User: My target is the co-chaperonin GroES: MSIKLTPLEDKIIVKQAEAQTQTASGLYIPDNAKEKPQQGEVLAVGPGRRDDKGERIPMDVKVGDKVLYSKYGGTEVHYEGEDYLIVGARDILAILG

My starting minibinder is: SRTVRIRDRDGRFQRFRFSKADIEEILEDLQEYAENNDDMSEEEQAAFNTLFSVFFIILEDMQ

In silico complex, binder last:
């Protein structure tokens, strides 16, 4: 997969994966979750925002990571026939792996 | 088992190693808590549901 978009600061480009709402055991994702988590793959990672002293704050994610993230507040981008989401580092809830 | 990094209240990632059974136990405990505590505020309920959903998705990924 090739992507030509370069995120700035602490932005991350994610390709959404399909999610299921039920396990084999019958458990359900609550439909009133404040920020319904989504699963996806990190395709591009910004250089990190700068702190008050001008130092880059390292990004916790890498290209190829599988993440859980909140899509609320993310920006959808349609590019070369595919849909992507741009999220901020703060929107990453968990890194699987 | 699976290693995951989960963001805490301070915004920092904490590293955990969970077996499938660990996640199942966490989800069962969370469900029991919700069943026994029906007076949570809307904010508390939303935060609880988000936490439950994170573990649910982790379990789904392990299957």
């Amino acid at each position: 997969m090739s992507i030509k978009l370069t995120p700035l600061e602490d932005k991350i480009i994610v390709k959404q994966a399909e999610a299921q709402t039920q396990t084999a055991s019958g458990l359900y994702i609550p439909d009133n979750a404040k920020e319904k988590p989504q699963q996806g793959e990190v395709l591009a990672v910004g250089p990190g925002r700068r702190d008050d002293k001008g130092e880059r704050i390292p990004m916790d994610v890498k290209v190829g990571d599988k993440v859980l993230y909140s899509k609320y507040g993310g920006t959808e981008v349609h590019y070369e026939g595919e849909d992507y989401l741009i999220v901020g580092a703060r929107d990453i809830l968990a890194i699987l792996g | 088992s699976r290693t995951v990094r989960i963001r805490d209240r301070d915004g920092r990632f904490q590293r955990f190693r969970f077996s499938k059974a660990d996640i199942e136990e966490i989800l069962e405990d969370l469900q029991e808590y919700a069943e026994n505590n029906d007076d949570m505020s809307e904010e508390e309920q939303a935060a609880f549901n988000t936490l439950f959903s994170v573990f649910f998705i982790i379990l789904e990924d392990m299957q």

How does it sit on the target?

Advisor: The binder's first strand pairs with the target backbone at Leu93, Ile95 and Gly97, with binder Phe13 packed alongside. Its second helix lies across target Pro37 and Leu68 and meets the loop running from Gln20 to Ala33. All structures and binding effects here come from computation, not experiment.

Each variant is compared with the reference, the best design so far, initially your starting sequence.

User: Binder Asn49 touches target Pro30 and Ala33 and hydrogen-bonds to Asn32. What does N49D do?

Advisor: Predicted affinity is essentially unchanged, so the swap is dropped. Aspartate keeps both packing contacts but loses the hydrogen bond, which apparently matters little here.

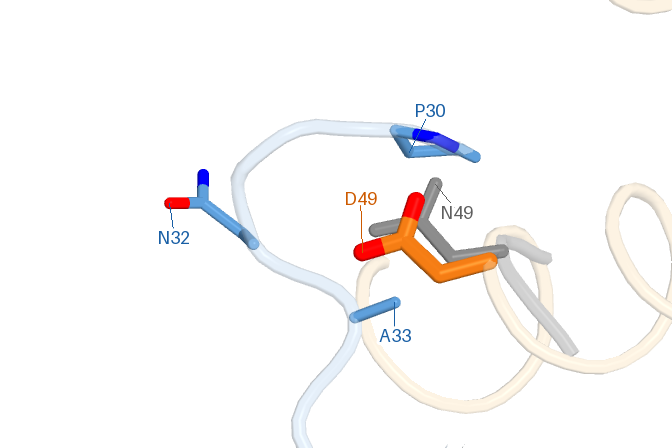
N49D beside target Pro30, Asn32 and Ala33, with the old side chain gray, the new one orange and target residues blue. Only one of the repeated predictions is pictured each time, with dashes for its possible hydrogen bonds; the discussion ignores those that don't recur across predictions.

User: What about R7Q with F13L? Binder Arg7 bonds to the target backbone at Ala89, Ile92 and Leu93, while Phe13 rests against target Asp60, Ile92, Ala94 and Ile95.

Advisor: This variant scores below the reference. Its placement is too uncertain to read contacts from. Both side chains shorten and may lose their reach, but neither swap can be singled out.

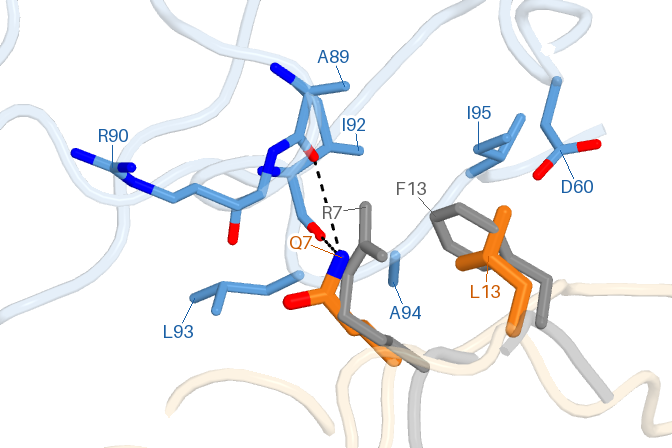
R7Q and F13L near target Asp60, Ala89, Ile92 and Ile95.

User: And A46S with F56Y? Binder Ala46 has no stable contact, and Phe56 nestles against target residues 21–23 and 27–29.

Advisor: It scores level with the reference, which stays. Ser46 grazes target Lys34, Tyr56 only skims the loop, and three neighboring contacts disappear. Those losses leave the unchanged result unexplained.

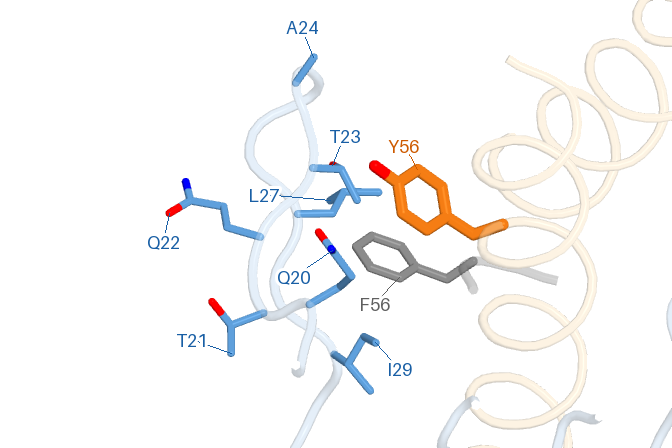
F56Y near target Gln22, Thr23 and Ala24.

User: Suppose A46Y comes with D61N? Binder Asp61 forms a salt bridge with target Lys66 and touches Leu96.

Advisor: Predicted affinity holds steady, and neither swap is kept. Tyr46 packs and hydrogen-bonds with target Glu35, while Asn61 bonds to target Gln39 and Lys66 and still touches Leu96. The swaps could be neutral or could offset each other.

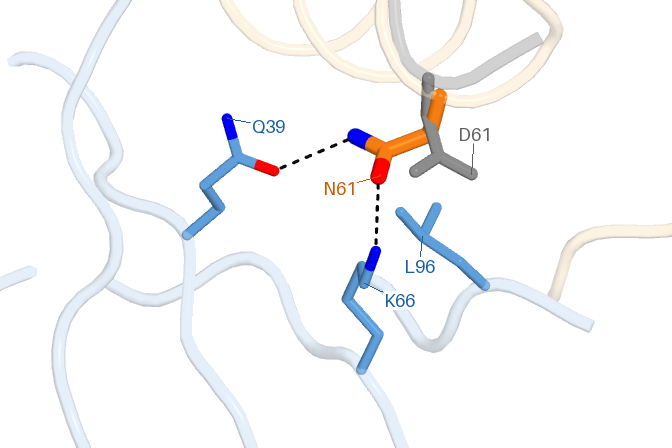
D61N beside target Gln39, Lys66 and Leu96.

User: Binder Ser53 sits against target Pro37, and Glu60 against target Gln20. How do S53G and E60L fare?

Advisor: Predicted affinity rises, making this the reference. Gly53 brushes target Ile29 and Pro37, and Leu60 contacts target Gln20 and Thr23. Binder Thr50 and Val54 gain target Leu93, while contacts with target Pro30 and Asn32 go. Glycine may let the helix settle differently, and leucine offers the loop more nonpolar surface, but their shares are unknown.

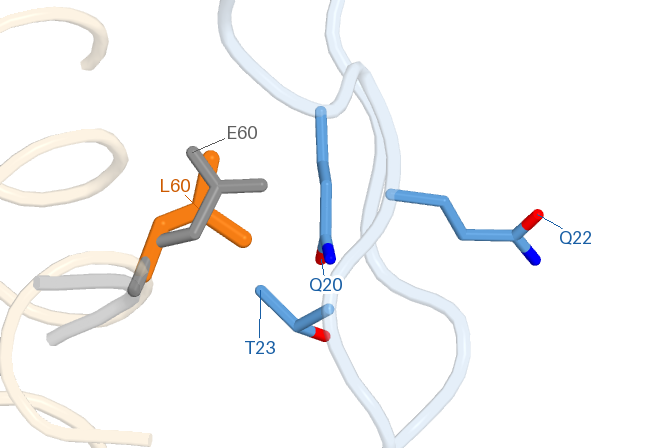
E60L beside target Gln20, Gln22 and Thr23.

User: Binder Asn49 now only grazes target Pro37. What does N49D do here?

Advisor: It scores above the reference and is carried forward. Asp49 lies against target Ala33, Lys34 and Glu35 and hydrogen-bonds to the Lys34 backbone. Binder Gln45 also reaches that lysine. The earlier swaps probably reposition residue 49, so a previously neutral change becomes useful.

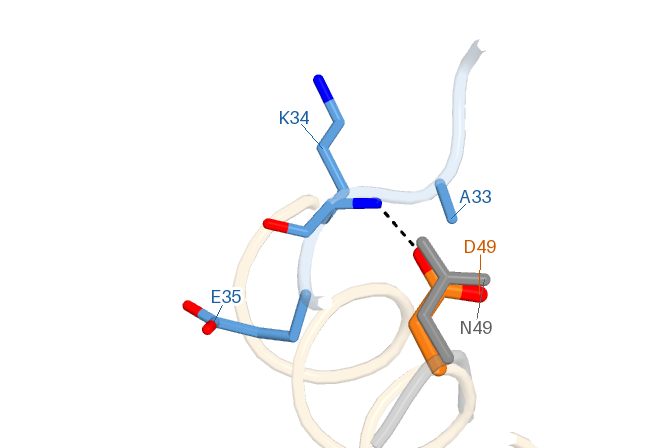
N49D beside target Ala33, Lys34 and Glu35.

User: What about R15Q with T50A? Binder Arg15 brushes target Gly97, and Thr50 contacts target Leu93.

Advisor: Predicted affinity falls. Gln15 has no lasting contact, and Ala50 touches target Glu35 instead of Leu93. Binder Arg5 also shifts a hydrogen bond from target Gly97 to Asp60. Lost packing against Leu93 may contribute, though the swaps are not separated.

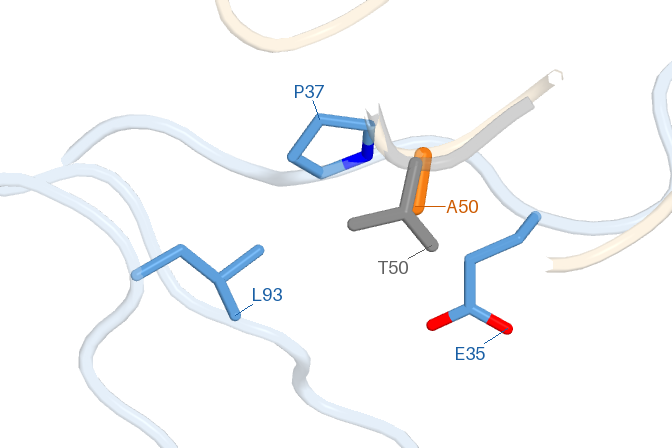
T50A near target Glu35, Pro37 and Leu93.

User: And R5W with V54P? Binder Arg5 bonds to target Ile95 and Gly97, close to the like-charged Lys62. Val54 touches target Pro37, Leu68 and Leu93.

Advisor: The variant scores far below the reference, with no reliable placement. Proline probably disrupts the helix, and tryptophan may fit poorly along the paired strand. Either could be responsible.

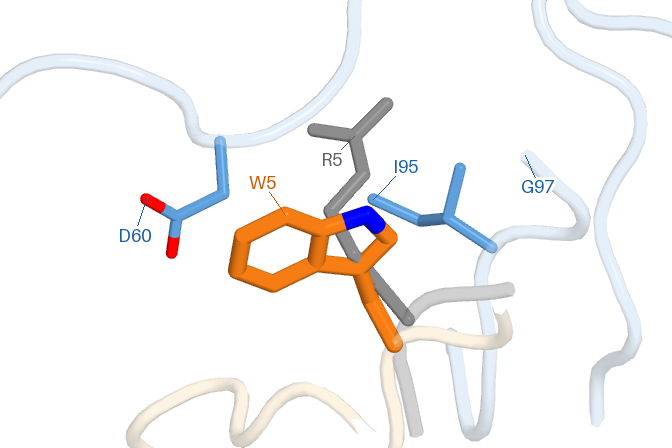
R5W near target Asp60, Ile95 and Gly97.

User: What does R7E do alone, given Arg7's side-chain bonds to the target backbone at Ala89 and Ile92?

Advisor: Predicted affinity falls sharply. Glu7 keeps the backbone pairing with target Leu93 but loses both side-chain bonds, likely because glutamate cannot donate hydrogen bonds to carbonyl oxygens. A new salt bridge from binder Arg5 to target Asp65 does not compensate.

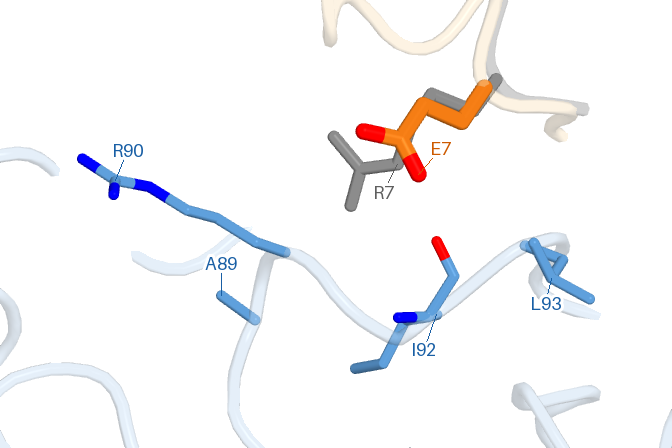
R7E beside target Ala89, Arg90, Ile92 and Leu93.

User: Binder Phe56 touches target Gln22, Thr23, Leu27, Tyr28 and Ile29. How does F56H compare?

Advisor: It scores below the reference. His56 bonds to the backbone of target Leu27 and retains Tyr28 and Ile29, but loses Gln22 and Thr23. Other helix contacts vanish too. The smaller, polar ring seems to cover this loop less well.

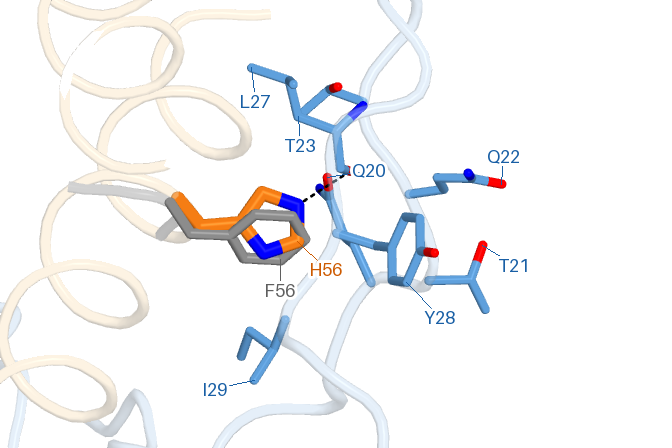
F56H among target Gln22, Thr23, Leu27, Tyr28 and Ile29.

User: What about F13E with Q45D? Binder Phe13 covers target Asp60, Ile92, Ala94 and Ile95, and Gln45 touches target Lys34.

Advisor: Predicted affinity falls steeply, and no dependable arrangement emerges. Putting a negative charge on a mostly nonpolar patch beside target Asp60 is a plausible cause, although Q45D may contribute.

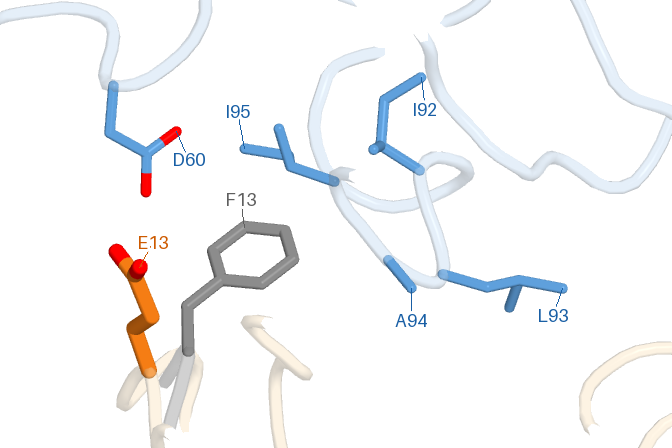
F13E near target Asp60, Ile92, Ala94 and Ile95.

User: Binder Phe52 contacts target Leu27 and Ile29, and Leu60 contacts target Gln20 and Thr23. What happens with F52V and L60V?

Advisor: The pair scores below the reference. Val52 makes no consistent contact, and Val60 retains only target Gln20. Valine is probably too short at one or both sites, and it is also less suited to helices.

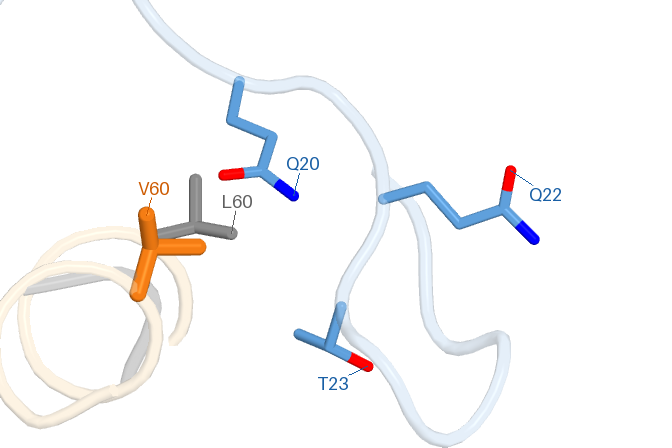
L60V beside target Gln20, Gln22 and Thr23.

User: And F56W, where Phe56 spans target residues 22–23 and 27–29?

Advisor: Predicted affinity falls. Trp56 bonds to the backbone of target Leu27 but packs only against Leu27 and Ile29. Since smaller and larger rings both lose ground, while tyrosine is neutral in the starting design, a phenylalanine-like shape seems to matter more than an added bond.

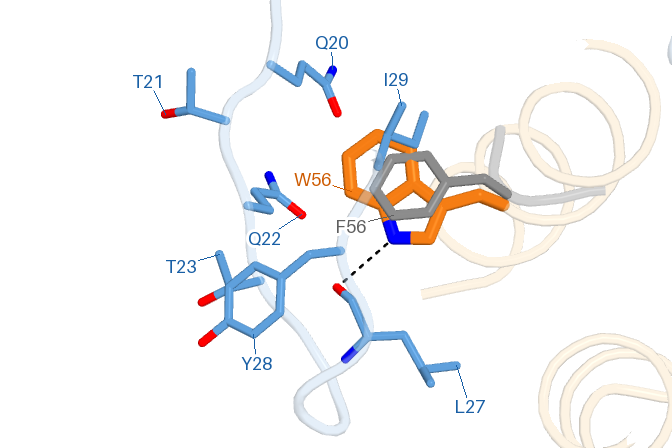
F56W among target Gln22, Thr23, Leu27, Tyr28 and Ile29.

User: What about E42N with I57L? Binder Glu42 skims target Lys34, and Ile57 touches target Pro37, Gln38, Gln39 and Leu68.

Advisor: This variant scores above the reference and replaces it. Asn42 rests against target Lys34, and Leu57 keeps its predecessor's partners except Gln39. Closer contact with the lysine or leucine's preference for helices could help, but the small contact changes do not settle it.

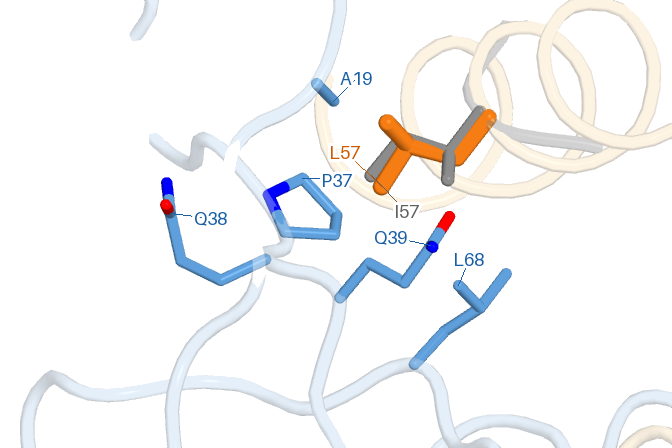
I57L near target Pro37, Gln38, Gln39 and Leu68.

User: Binder Ala46 now lightly touches target Lys34 and Glu35. What does A46R do?

Advisor: Predicted affinity hardly moves, so alanine stays. Arg46 forms a salt bridge with target Glu35, whose benefit may be offset by the cost of shedding water and fixing a flexible side chain.

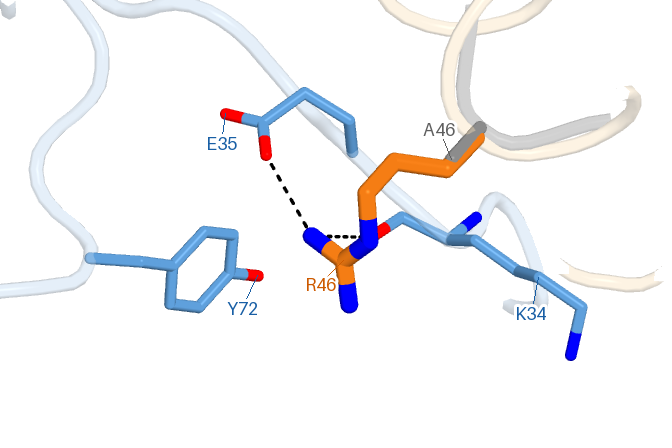
A46R near target Lys34, Glu35 and Tyr72.

User: And D61N alone? Binder Asp61 still pairs with target Lys66 and touches Leu96.

Advisor: Predicted affinity rises, and the swap is kept. Asn61 hydrogen-bonds to target Gln39 and Lys66 and retains Leu96. Binder Arg7 gains target Arg90, while Val54 loses target Leu68. An amide both donates and accepts hydrogen bonds, which may suit this site. In the earlier pairing, A46Y or the different surroundings may mask the benefit.

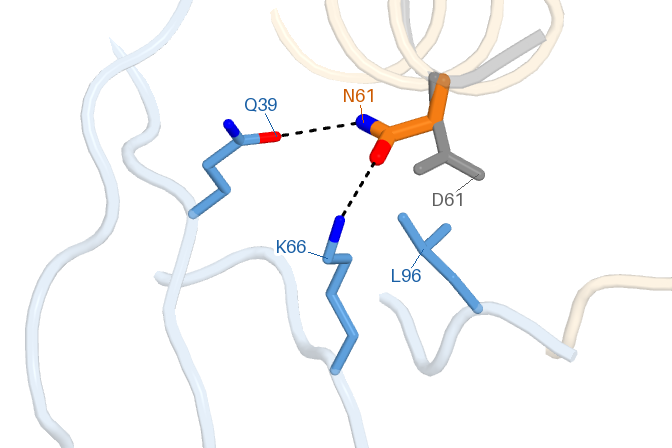
D61N beside target Gln39, Lys66 and Leu96.

User: Which design comes out best overall?

Advisor: The one carrying E42N, N49D, S53G, I57L, E60L and D61N. It scores far above the start, with a confidently predicted interface.

Its sequence is: SRTVRIRDRDGRFQRFRFSKADIEEILEDLQEYAENNDDMSNEEQAAFDTLFGVFFLILLNMQ

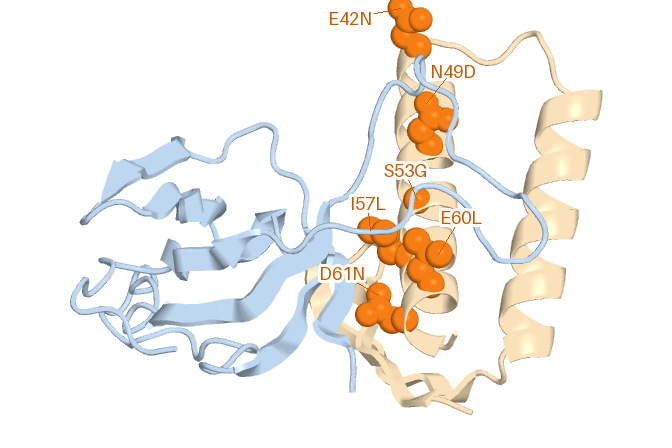
The final complex, with the target pale blue, the binder pale orange and side chains that differ from the start as orange spheres.

User: What does this target want from a binder?

Advisor: The predictions favor a strand paired with target residues 93–97, with binder Arg7 donating hydrogen bonds to the target backbone and Phe13 covering the nonpolar patch around target Ile92 and Ile95.

On the binder's helix, they favor Phe56 against the target loop, Asp49 by the backbone of target Lys34, and Asn61 between target Gln39 and Lys66, with the latter two showing gains only in the remodelled helix. Paired swaps also support nonpolar Phe52, Val54, Leu57 and Leu60, tiny Gly53, and Asn42 and Thr50, though less directly.

They disfavor an acid at binder position 7 and histidine or tryptophan at 56. Probably also worth avoiding are an acid at 13, proline within the helix and shorter side chains at 52 and 60. An added hydrogen bond or salt bridge alone does not guarantee higher predicted affinity.